Student: The target is flavodoxin from Pseudomonadota.

Target sequence: MSYLLIVANCPSDNALKLFESVVKGAKDTDYPVVFKTPLEATAADVISSSGVILGTTENFGYMSGLVKDFLERIYYPCMDQTDGLPWAFYVKAGLNGTGATNSVQKVISGLRWKLVQEPVLFHGAFKQDFLEEAETLGAGMAEGLKLGIF

Starting binder: MSEKIEDLEKILLLIEAGKAPFVVSDEEFKKELEEIAEETGAKVKFKKYKHKYFIFIPDNASKKKLLKALKKLKKEEEKQ

In silico complex, binder last:
Amino acid sequence: MSYLLIVANCPSDNALKLFESVVKGAKDTDYPVVFKTPLEATAADVISSSGVILGTTENFGYMSGLVKDFLERIYYPCMDQTDGLPWAFYVKAGLNGTGATNSVQKVISGLRWKLVQEPVLFHGAFKQDFLEEAETLGAGMAEGLKLGIF
Amino acid sequence: MSEKIEDLEKILLLIEAGKAPFVVSDEEFKKELEEIAEETGAKVKFKKYKHKYFIFIPDNASKKKLLKALKKLKKEEEKQ
């Protein structure tokens, strides 16, 4: 049995709360979960996974530099070995989120992963509802993998 | 436009985009979706998570059956 890999940068307490909520939602389904920071996560982690949730802040109209570094390190090792890998992602943004959203999808398009959920945007002032949305993302992804229908 | 029409629009868009799960909080709408799935023969998986229901549609045949039925339902709701 494989696992759901969750990788996200967490430069703030609020980013960490989102990450922990995604992990909690996934774990609530009893599906195996591996969660790592972008610096800790490797191509082997991705290749061995059954699916990936990626979380990024938006910085300068782009994904986080730490997330970009992760994607750069895993890109060629995963190419042609991870076709169709189910993935989903979220963006934590103060204003817009469009730049991070587009930049993540652009890089991953070359890997031919399957985006299985609409991108989740956590936009603006932090709210308690964001934590419930993050839990829902994690739980929904894990349930889909558990059912084997992604 | 009613809340039900908005929910129908959301589920139709997600089915067409091949995305899952749908998340529904309204118990009445969830029951209606169950009835439609039974009536059309569409295979649908409902998974409860807290106060929400995840809705997964495991194959393309079931997606087509649900799209047809839900488009019809949306038209009927719009006439009200």

All structures and effects on binding here are computed, not measured. In the first trial, what comes of the binder changes Tyr49→Asn, Phe54→Tyr and Phe56→Tyr?

Tutor: They are predicted to destabilize the complex greatly, so the start remains the running best. There, Tyr49 hydrogen-bonds to target Asp28, while Phe54 and Phe56, on the next strand, cover the target helix around Gly140 and Gly144. The variant cannot be placed reliably, leaving the responsible change unclear.

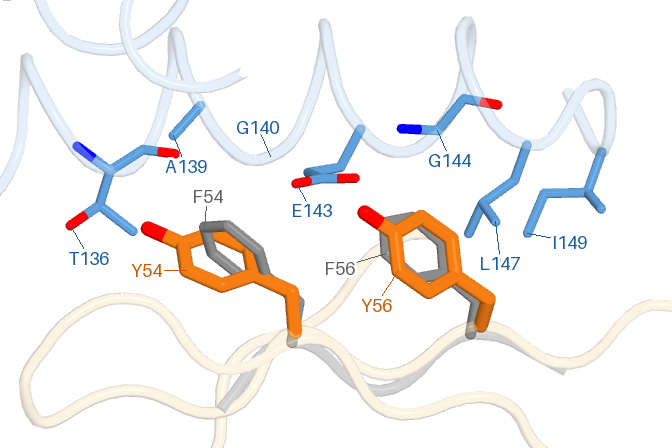
Phe56→Tyr and Phe54→Tyr are overlaid on the earlier pose near target Gly140 and Gly144, with old side chains gray, new ones orange and target residues blue. In every panel, a dashed line is a polar contact in that particular model; a bond that most other predictions lack is treated as absent in the text.

Student: What about Leu14→Gln, Lys52→Asn and Phe54→Tyr?

Tutor: This set is predicted to diminish binding sharply and is dropped. Lys52 forms a salt bridge with target Glu132, which neutral asparagine cannot do, and Tyr54 adds a hydroxyl where the ring lies against the target helix. Either could hurt, but there is no dependable pose to inspect.

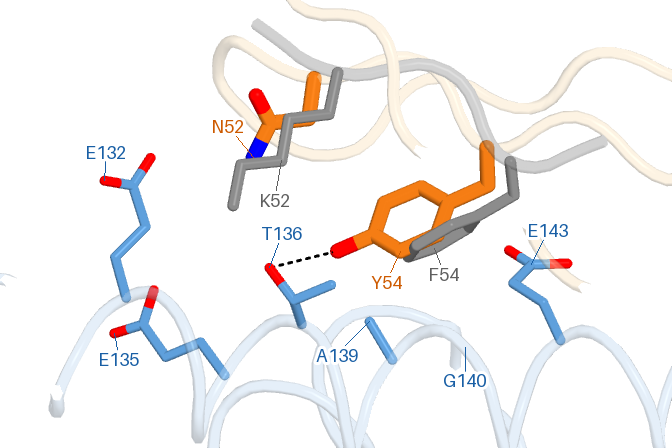
Phe54→Tyr and Lys52→Asn appear with target Glu132, Thr136 and Ala139.

Student: And Lys19→Gln, Tyr49→Ile and Phe56→Thr?

Tutor: They are predicted to destabilize the complex severely, so none is kept. The binder's placement becomes uncertain. Chemically, the variant gives up the charge paired with target Glu118, the hydroxyl reaching target Asp28, and the ring against target Leu147, Ile149 and Phe150.

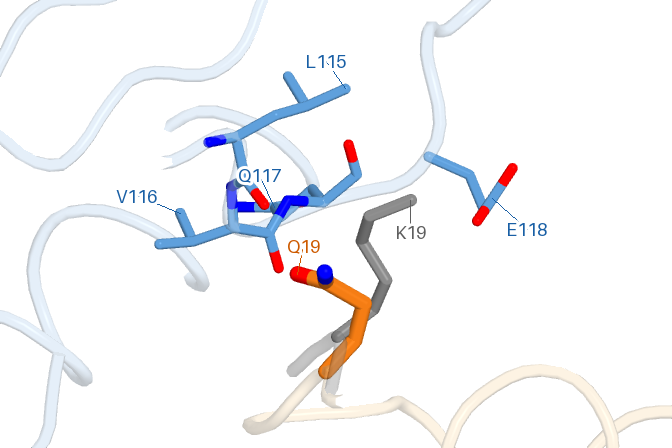
Lys19→Gln is overlaid on the earlier pose beside target Leu115 through Glu118.

Student: How do Leu14→Gln, Lys19→Tyr and Lys64→Arg fare?

Tutor: They are predicted to boost binding, and all three enter the running best. Tyr19, in a loop, trades lysine's salt bridge for packing along target Leu115 through Glu118. Position 14 only grazes target Glu118 before and after, and position 64 has no lasting contact. The broad ring is the likeliest contributor, though it is not tested alone.

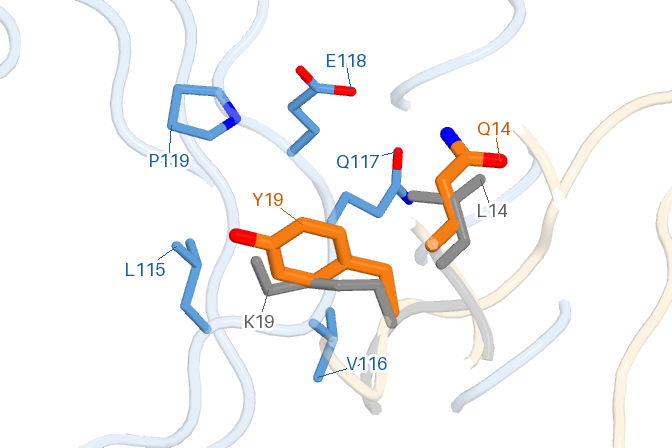
Lys19→Tyr and Leu14→Gln are shown with target Leu115 through Pro119.

Student: What happens with Pro21→Leu and Phe56→Tyr?

Tutor: The pair is predicted to stabilize the complex and is carried forward. Unlike proline, Leu21 has a backbone NH, and this strand residue now makes a backbone hydrogen bond with target Val116 while also reaching target Phe150. Tyr56 retains the ring's packing and adds hydrogen bonds to the backbone of target Gly140 and Gly144. Glycines leave a helix backbone accessible, which may suit the hydroxyl. Either change, or both, could account for the gain.

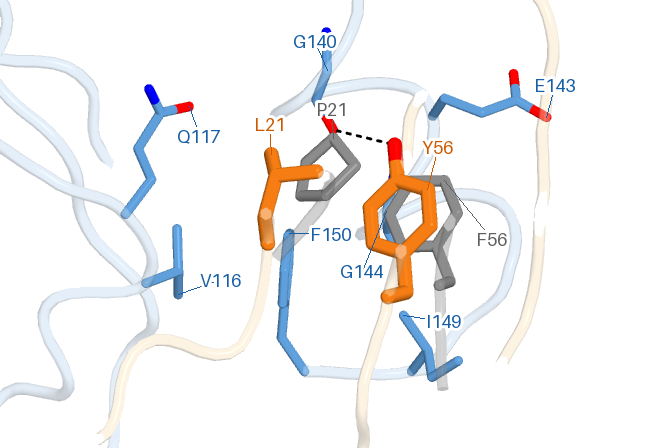
Phe56→Tyr and Pro21→Leu appear among target Val116, Gly140, Gly144 and Phe150.

Student: What do Ala20→Pro, Lys45→Ile and Lys52→Arg do?

Tutor: Predicted binding is about the same, and the running best stands. Arg52 makes a salt bridge with target Glu132, which Lys52 no longer does. However, Pro20 loses alanine's backbone hydrogen bond with target Val116, and Ile45 loses touch with target Leu147. Gains and losses may cancel.

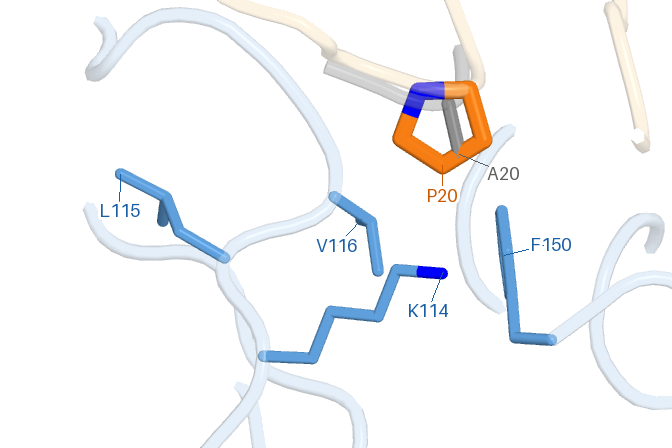
Ala20→Pro is shown beside target Val116 and Phe150.

Student: How about Ser25→Lys with Phe54→Leu?

Tutor: The complex is predicted to be about as stable as before, so neither is adopted. Loop position 25 makes no sustained contact either way. Phe54 covers target Thr136, Ala139 and Gly140, whereas leucine reaches only the glycine, suggesting that the full ring is dispensable.

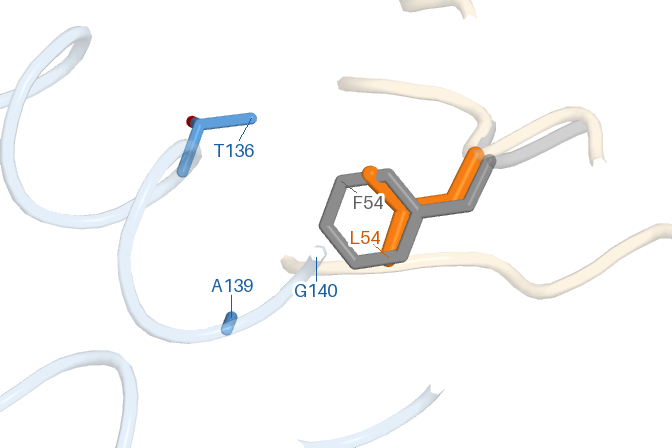
Phe54→Leu faces target Thr136, Ala139 and Gly140.

Student: What follows from Leu21→Arg, Phe54→Lys and Tyr56→Pro?

Tutor: They are predicted to diminish binding greatly and are discarded. No trustworthy pose emerges, so any reason is an inference. Two charged side chains replace nonpolar ones that meet at target Gly140, while proline removes the Tyr56 ring and may distort its strand.

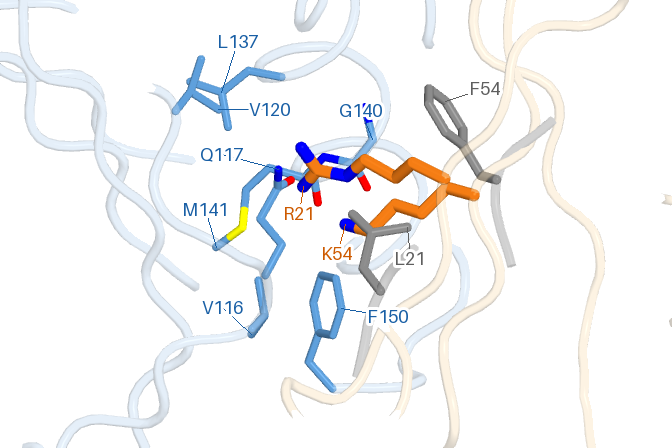
Leu21→Arg and Phe54→Lys are overlaid on the earlier pose near target Val116, Gly140 and Phe150.

Student: And Tyr19→Glu, Leu21→Ala and Phe54→Val?

Tutor: These are predicted to destabilize the complex strongly, and the running best holds. The new contacts are too uncertain to read. Glu19 would bring a negative charge near target Glu118, and the two smaller side chains would probably leave a gap over target Gly140.

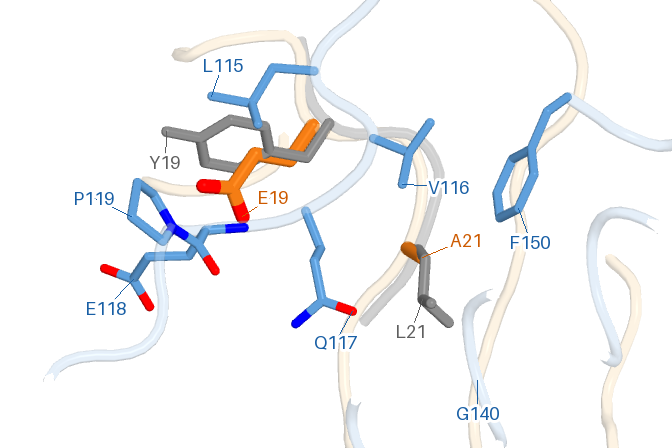
Leu21→Ala and Tyr19→Glu are overlaid on the earlier pose near target Glu118, Gly140 and Phe150.

Student: What is the result of Glu9→Leu, Tyr19→Lys and Lys52→Tyr?

Tutor: The combination is predicted to diminish binding and is set aside. Lys19 still lies along target Leu115 through Gln117, but loses tyrosine's contact with target Glu118 without recovering the salt bridge. Tyr52 gains a hydrogen bond to target Glu132, binder Val23 loses target Thr136, and position 9 stays out of the interface. This fits a preference for tyrosine at 19 without isolating it.

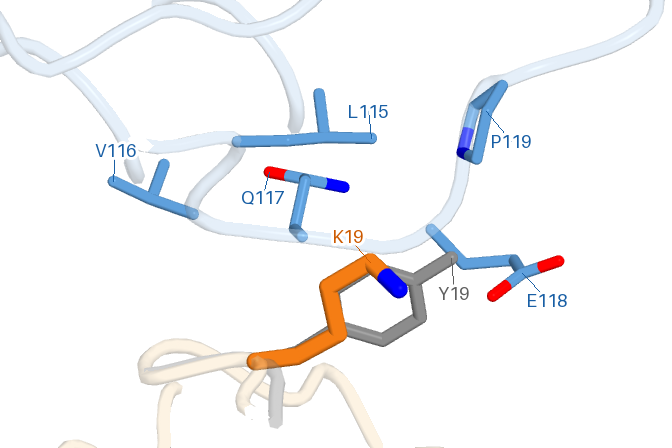
Tyr19→Lys is shown along target Leu115 through Pro119.

Student: What about Gln14→Leu and Pro58→Val?

Tutor: They leave predicted binding essentially level and are not retained. Leu14, in the first helix, rests more fully on target Glu118, while Val58 only brushes target Ile149, where proline makes firmer contact. Neither position seems decisive.

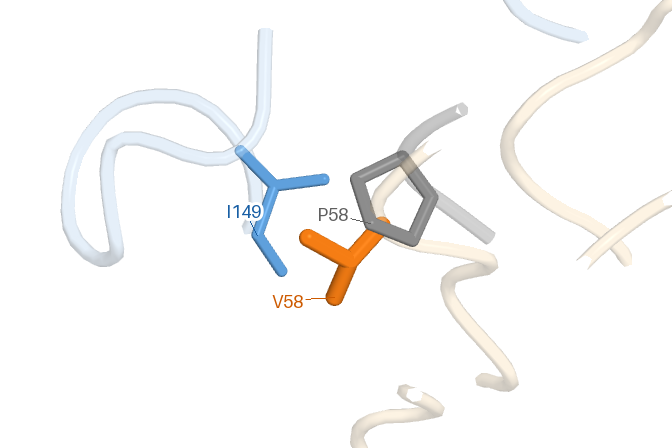
Pro58→Val appears next to target Ile149.

Student: How do Tyr49→Leu and Lys50→His turn out?

Tutor: Together they are predicted to diminish binding severely, so both are dropped. Tyr49 hydrogen-bonds to target Asp28 and lies across target Glu135, Thr136 and Ala139; leucine merely skims that alanine. His50 loses lysine's salt bridge to target Glu135. This edge of the interface seems to lose two anchors at once.

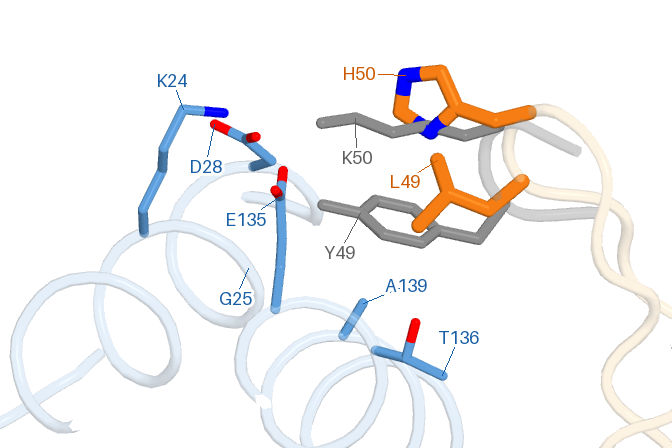
Tyr49→Leu and Lys50→His are shown with target Asp28, Glu135 and Ala139.

Student: And Lys45→Tyr with Phe54→Asn?

Tutor: Little difference in stability is predicted, and the running best stays. Tyr45 keeps target Ile149 but loses Leu147, and Asn54 touches only target Gly140. Binder Tyr49 gains a hydrogen bond to target Glu135, perhaps compensating. Position 54 apparently accepts even a small polar residue.

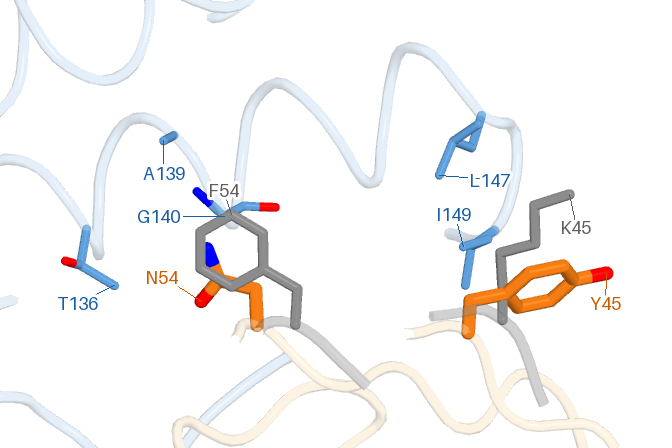
Phe54→Asn and Lys45→Tyr appear near target Gly140, Leu147 and Ile149.

Student: What comes of Tyr19→His, Tyr49→Trp and Phe54→Tyr?

Tutor: They are predicted to destabilize the complex greatly and are not kept. His19 adds hydrogen bonds to target Leu115 and Glu118, and Tyr54 adds one to target Thr136. Yet Trp49 loses target Asp28, and binder Tyr56 loses its bond to target Gly144. Those losses may matter more, since new hydrogen bonds must also pay for displacing water.

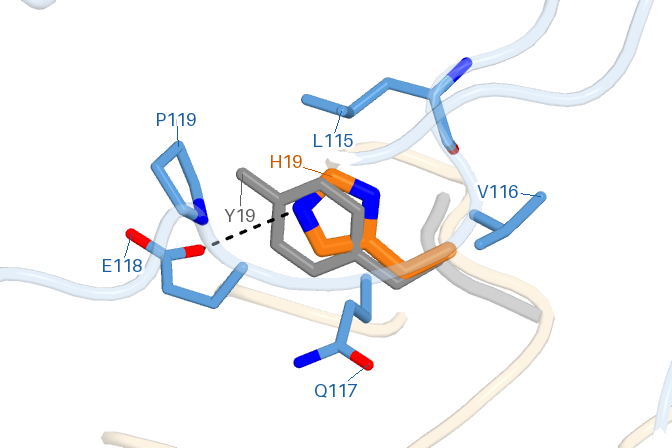
Tyr19→His lies beside target Leu115 through Pro119.

Student: How about Lys10→Arg, Ala20→Leu and Tyr49→Glu?

Tutor: This trio is predicted to diminish binding steeply, leaving the running best in place. Its pose is unresolved. Glu49 would put an acid near target Asp28 and Glu135, and Leu20 might crowd the backbone pairing with target Val116. Lys10 has no stable contact to lose.

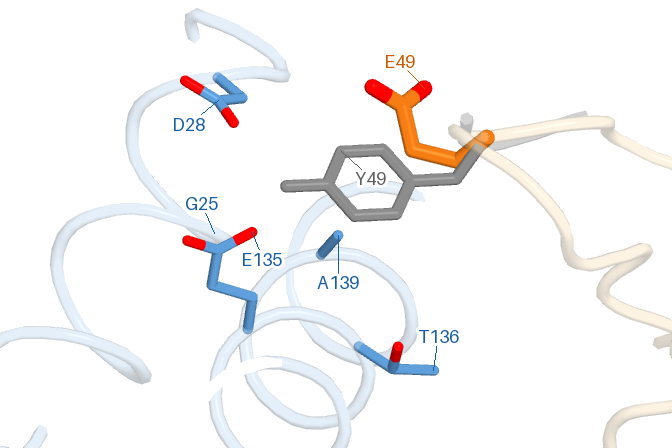
Tyr49→Glu is overlaid on the earlier pose near target Asp28 and Glu135.

Student: What do Lys45→Gln and Phe54→Trp do?

Tutor: They are predicted to destabilize the complex severely and are discarded. Gln45 loses target Leu147, but so do the tolerated isoleucine and tyrosine, which casts suspicion on tryptophan. Trp54 extends to target Glu143, while binder Lys47, Tyr49 and Lys52 each lose some packing. The bulky ring may displace its neighbors.

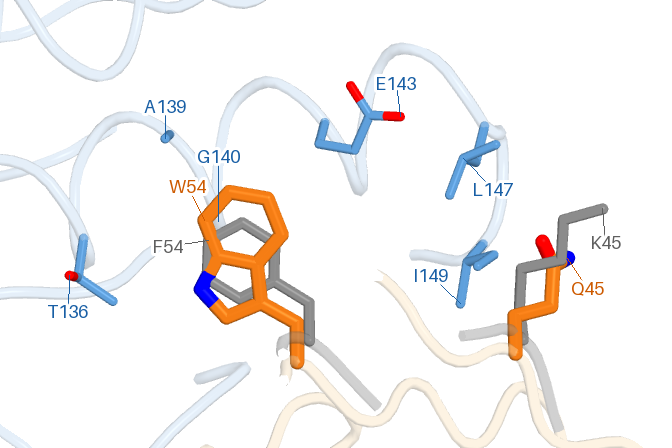
Phe54→Trp and Lys45→Gln are shown with target Thr136, Glu143 and Ile149.

Student: And Tyr19→Glu, Leu21→Ala and Lys45→Tyr?

Tutor: These are predicted to diminish binding greatly, so none carries forward. Glu19 bonds to the backbone of target Glu118 but leaves target Leu115 and Val116. Tyr45 again loses target Leu147. Ala21 keeps the backbone bond with target Val116 yet no longer reaches target Gly140, suggesting that backbone pairing needs side-chain packing around it.

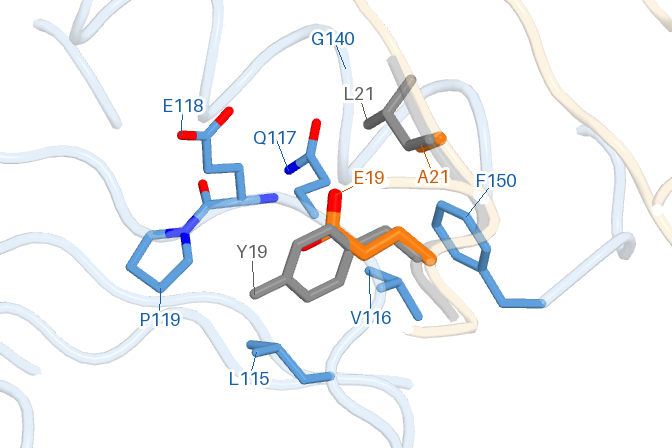
Tyr19→Glu and Leu21→Ala appear with target Val116, Glu118 and Gly140.

Student: What happens with Tyr19→Lys and Tyr56→Ile?

Tutor: The pair is predicted to destabilize the complex sharply and is dropped. Ile56 retains only target Leu147 and Ile149, with no hydrogen bonds to the glycines, and Lys19 retains only target Val116 and Gln117. Binder Ala20 and Leu21 both lose their backbone bonds with target Val116, so the tyrosines may help hold that pairing in place.

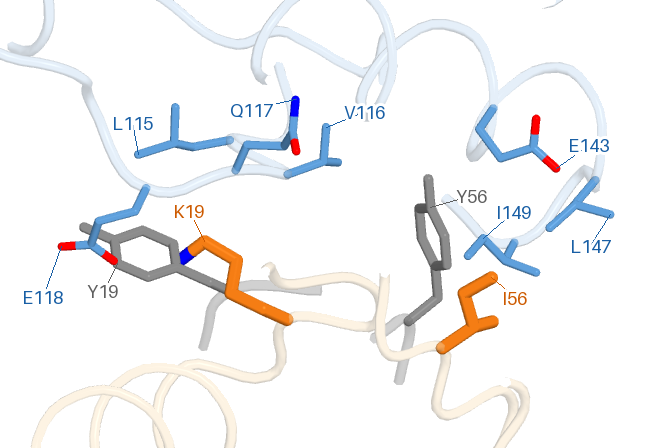
Tyr56→Ile and Tyr19→Lys are shown with target Val116, Gln117, Leu147 and Ile149.

Student: Which design is best overall?

Tutor: The one carrying Leu14→Gln, Lys19→Tyr, Pro21→Leu, Phe56→Tyr and Lys64→Arg. Together these are predicted to boost binding greatly over the start, with a confidently modelled interface.

Its sequence: MSEKIEDLEKILLQIEAGYALFVVSDEEFKKELEEIAEETGAKVKFKKYKHKYFIYIPDNASKRKLLKALKKLKKEEEKQ

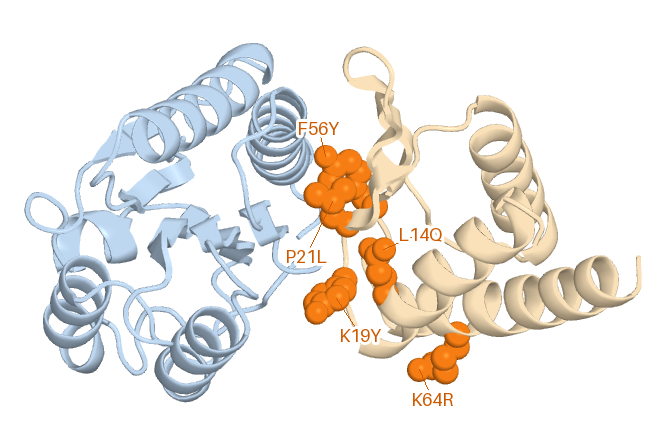
The final complex shows the target in pale blue and the binder in pale orange, with side chains that differ from the start as orange spheres.

Student: So what does this target want from a binder?

Tutor: The predictions favor backbone pairing with target Val116 through binder Ala20 and Leu21, supported by leucine's nonpolar side chain and a tyrosine at 19. They also favor tyrosine at 56, whose ring meets target Leu147, Ile149 and Phe150 while its hydroxyl can reach the backbone at the helix glycines. Tyr49 is worth keeping against target Asp28, with Lys50 beside target Glu135: every trial replacing Tyr49 is predicted to diminish binding greatly, though always alongside other changes.

Binder positions 14, 25, 45 and 58 look more forgiving, and 54 accepts phenylalanine, leucine or asparagine. Judging from combined changes, the predictions disfavor rings larger than phenylalanine at 54, acids at 19 or 49 near the target's own acids, a tiny or charged residue at 21, and loss of the ring at 56.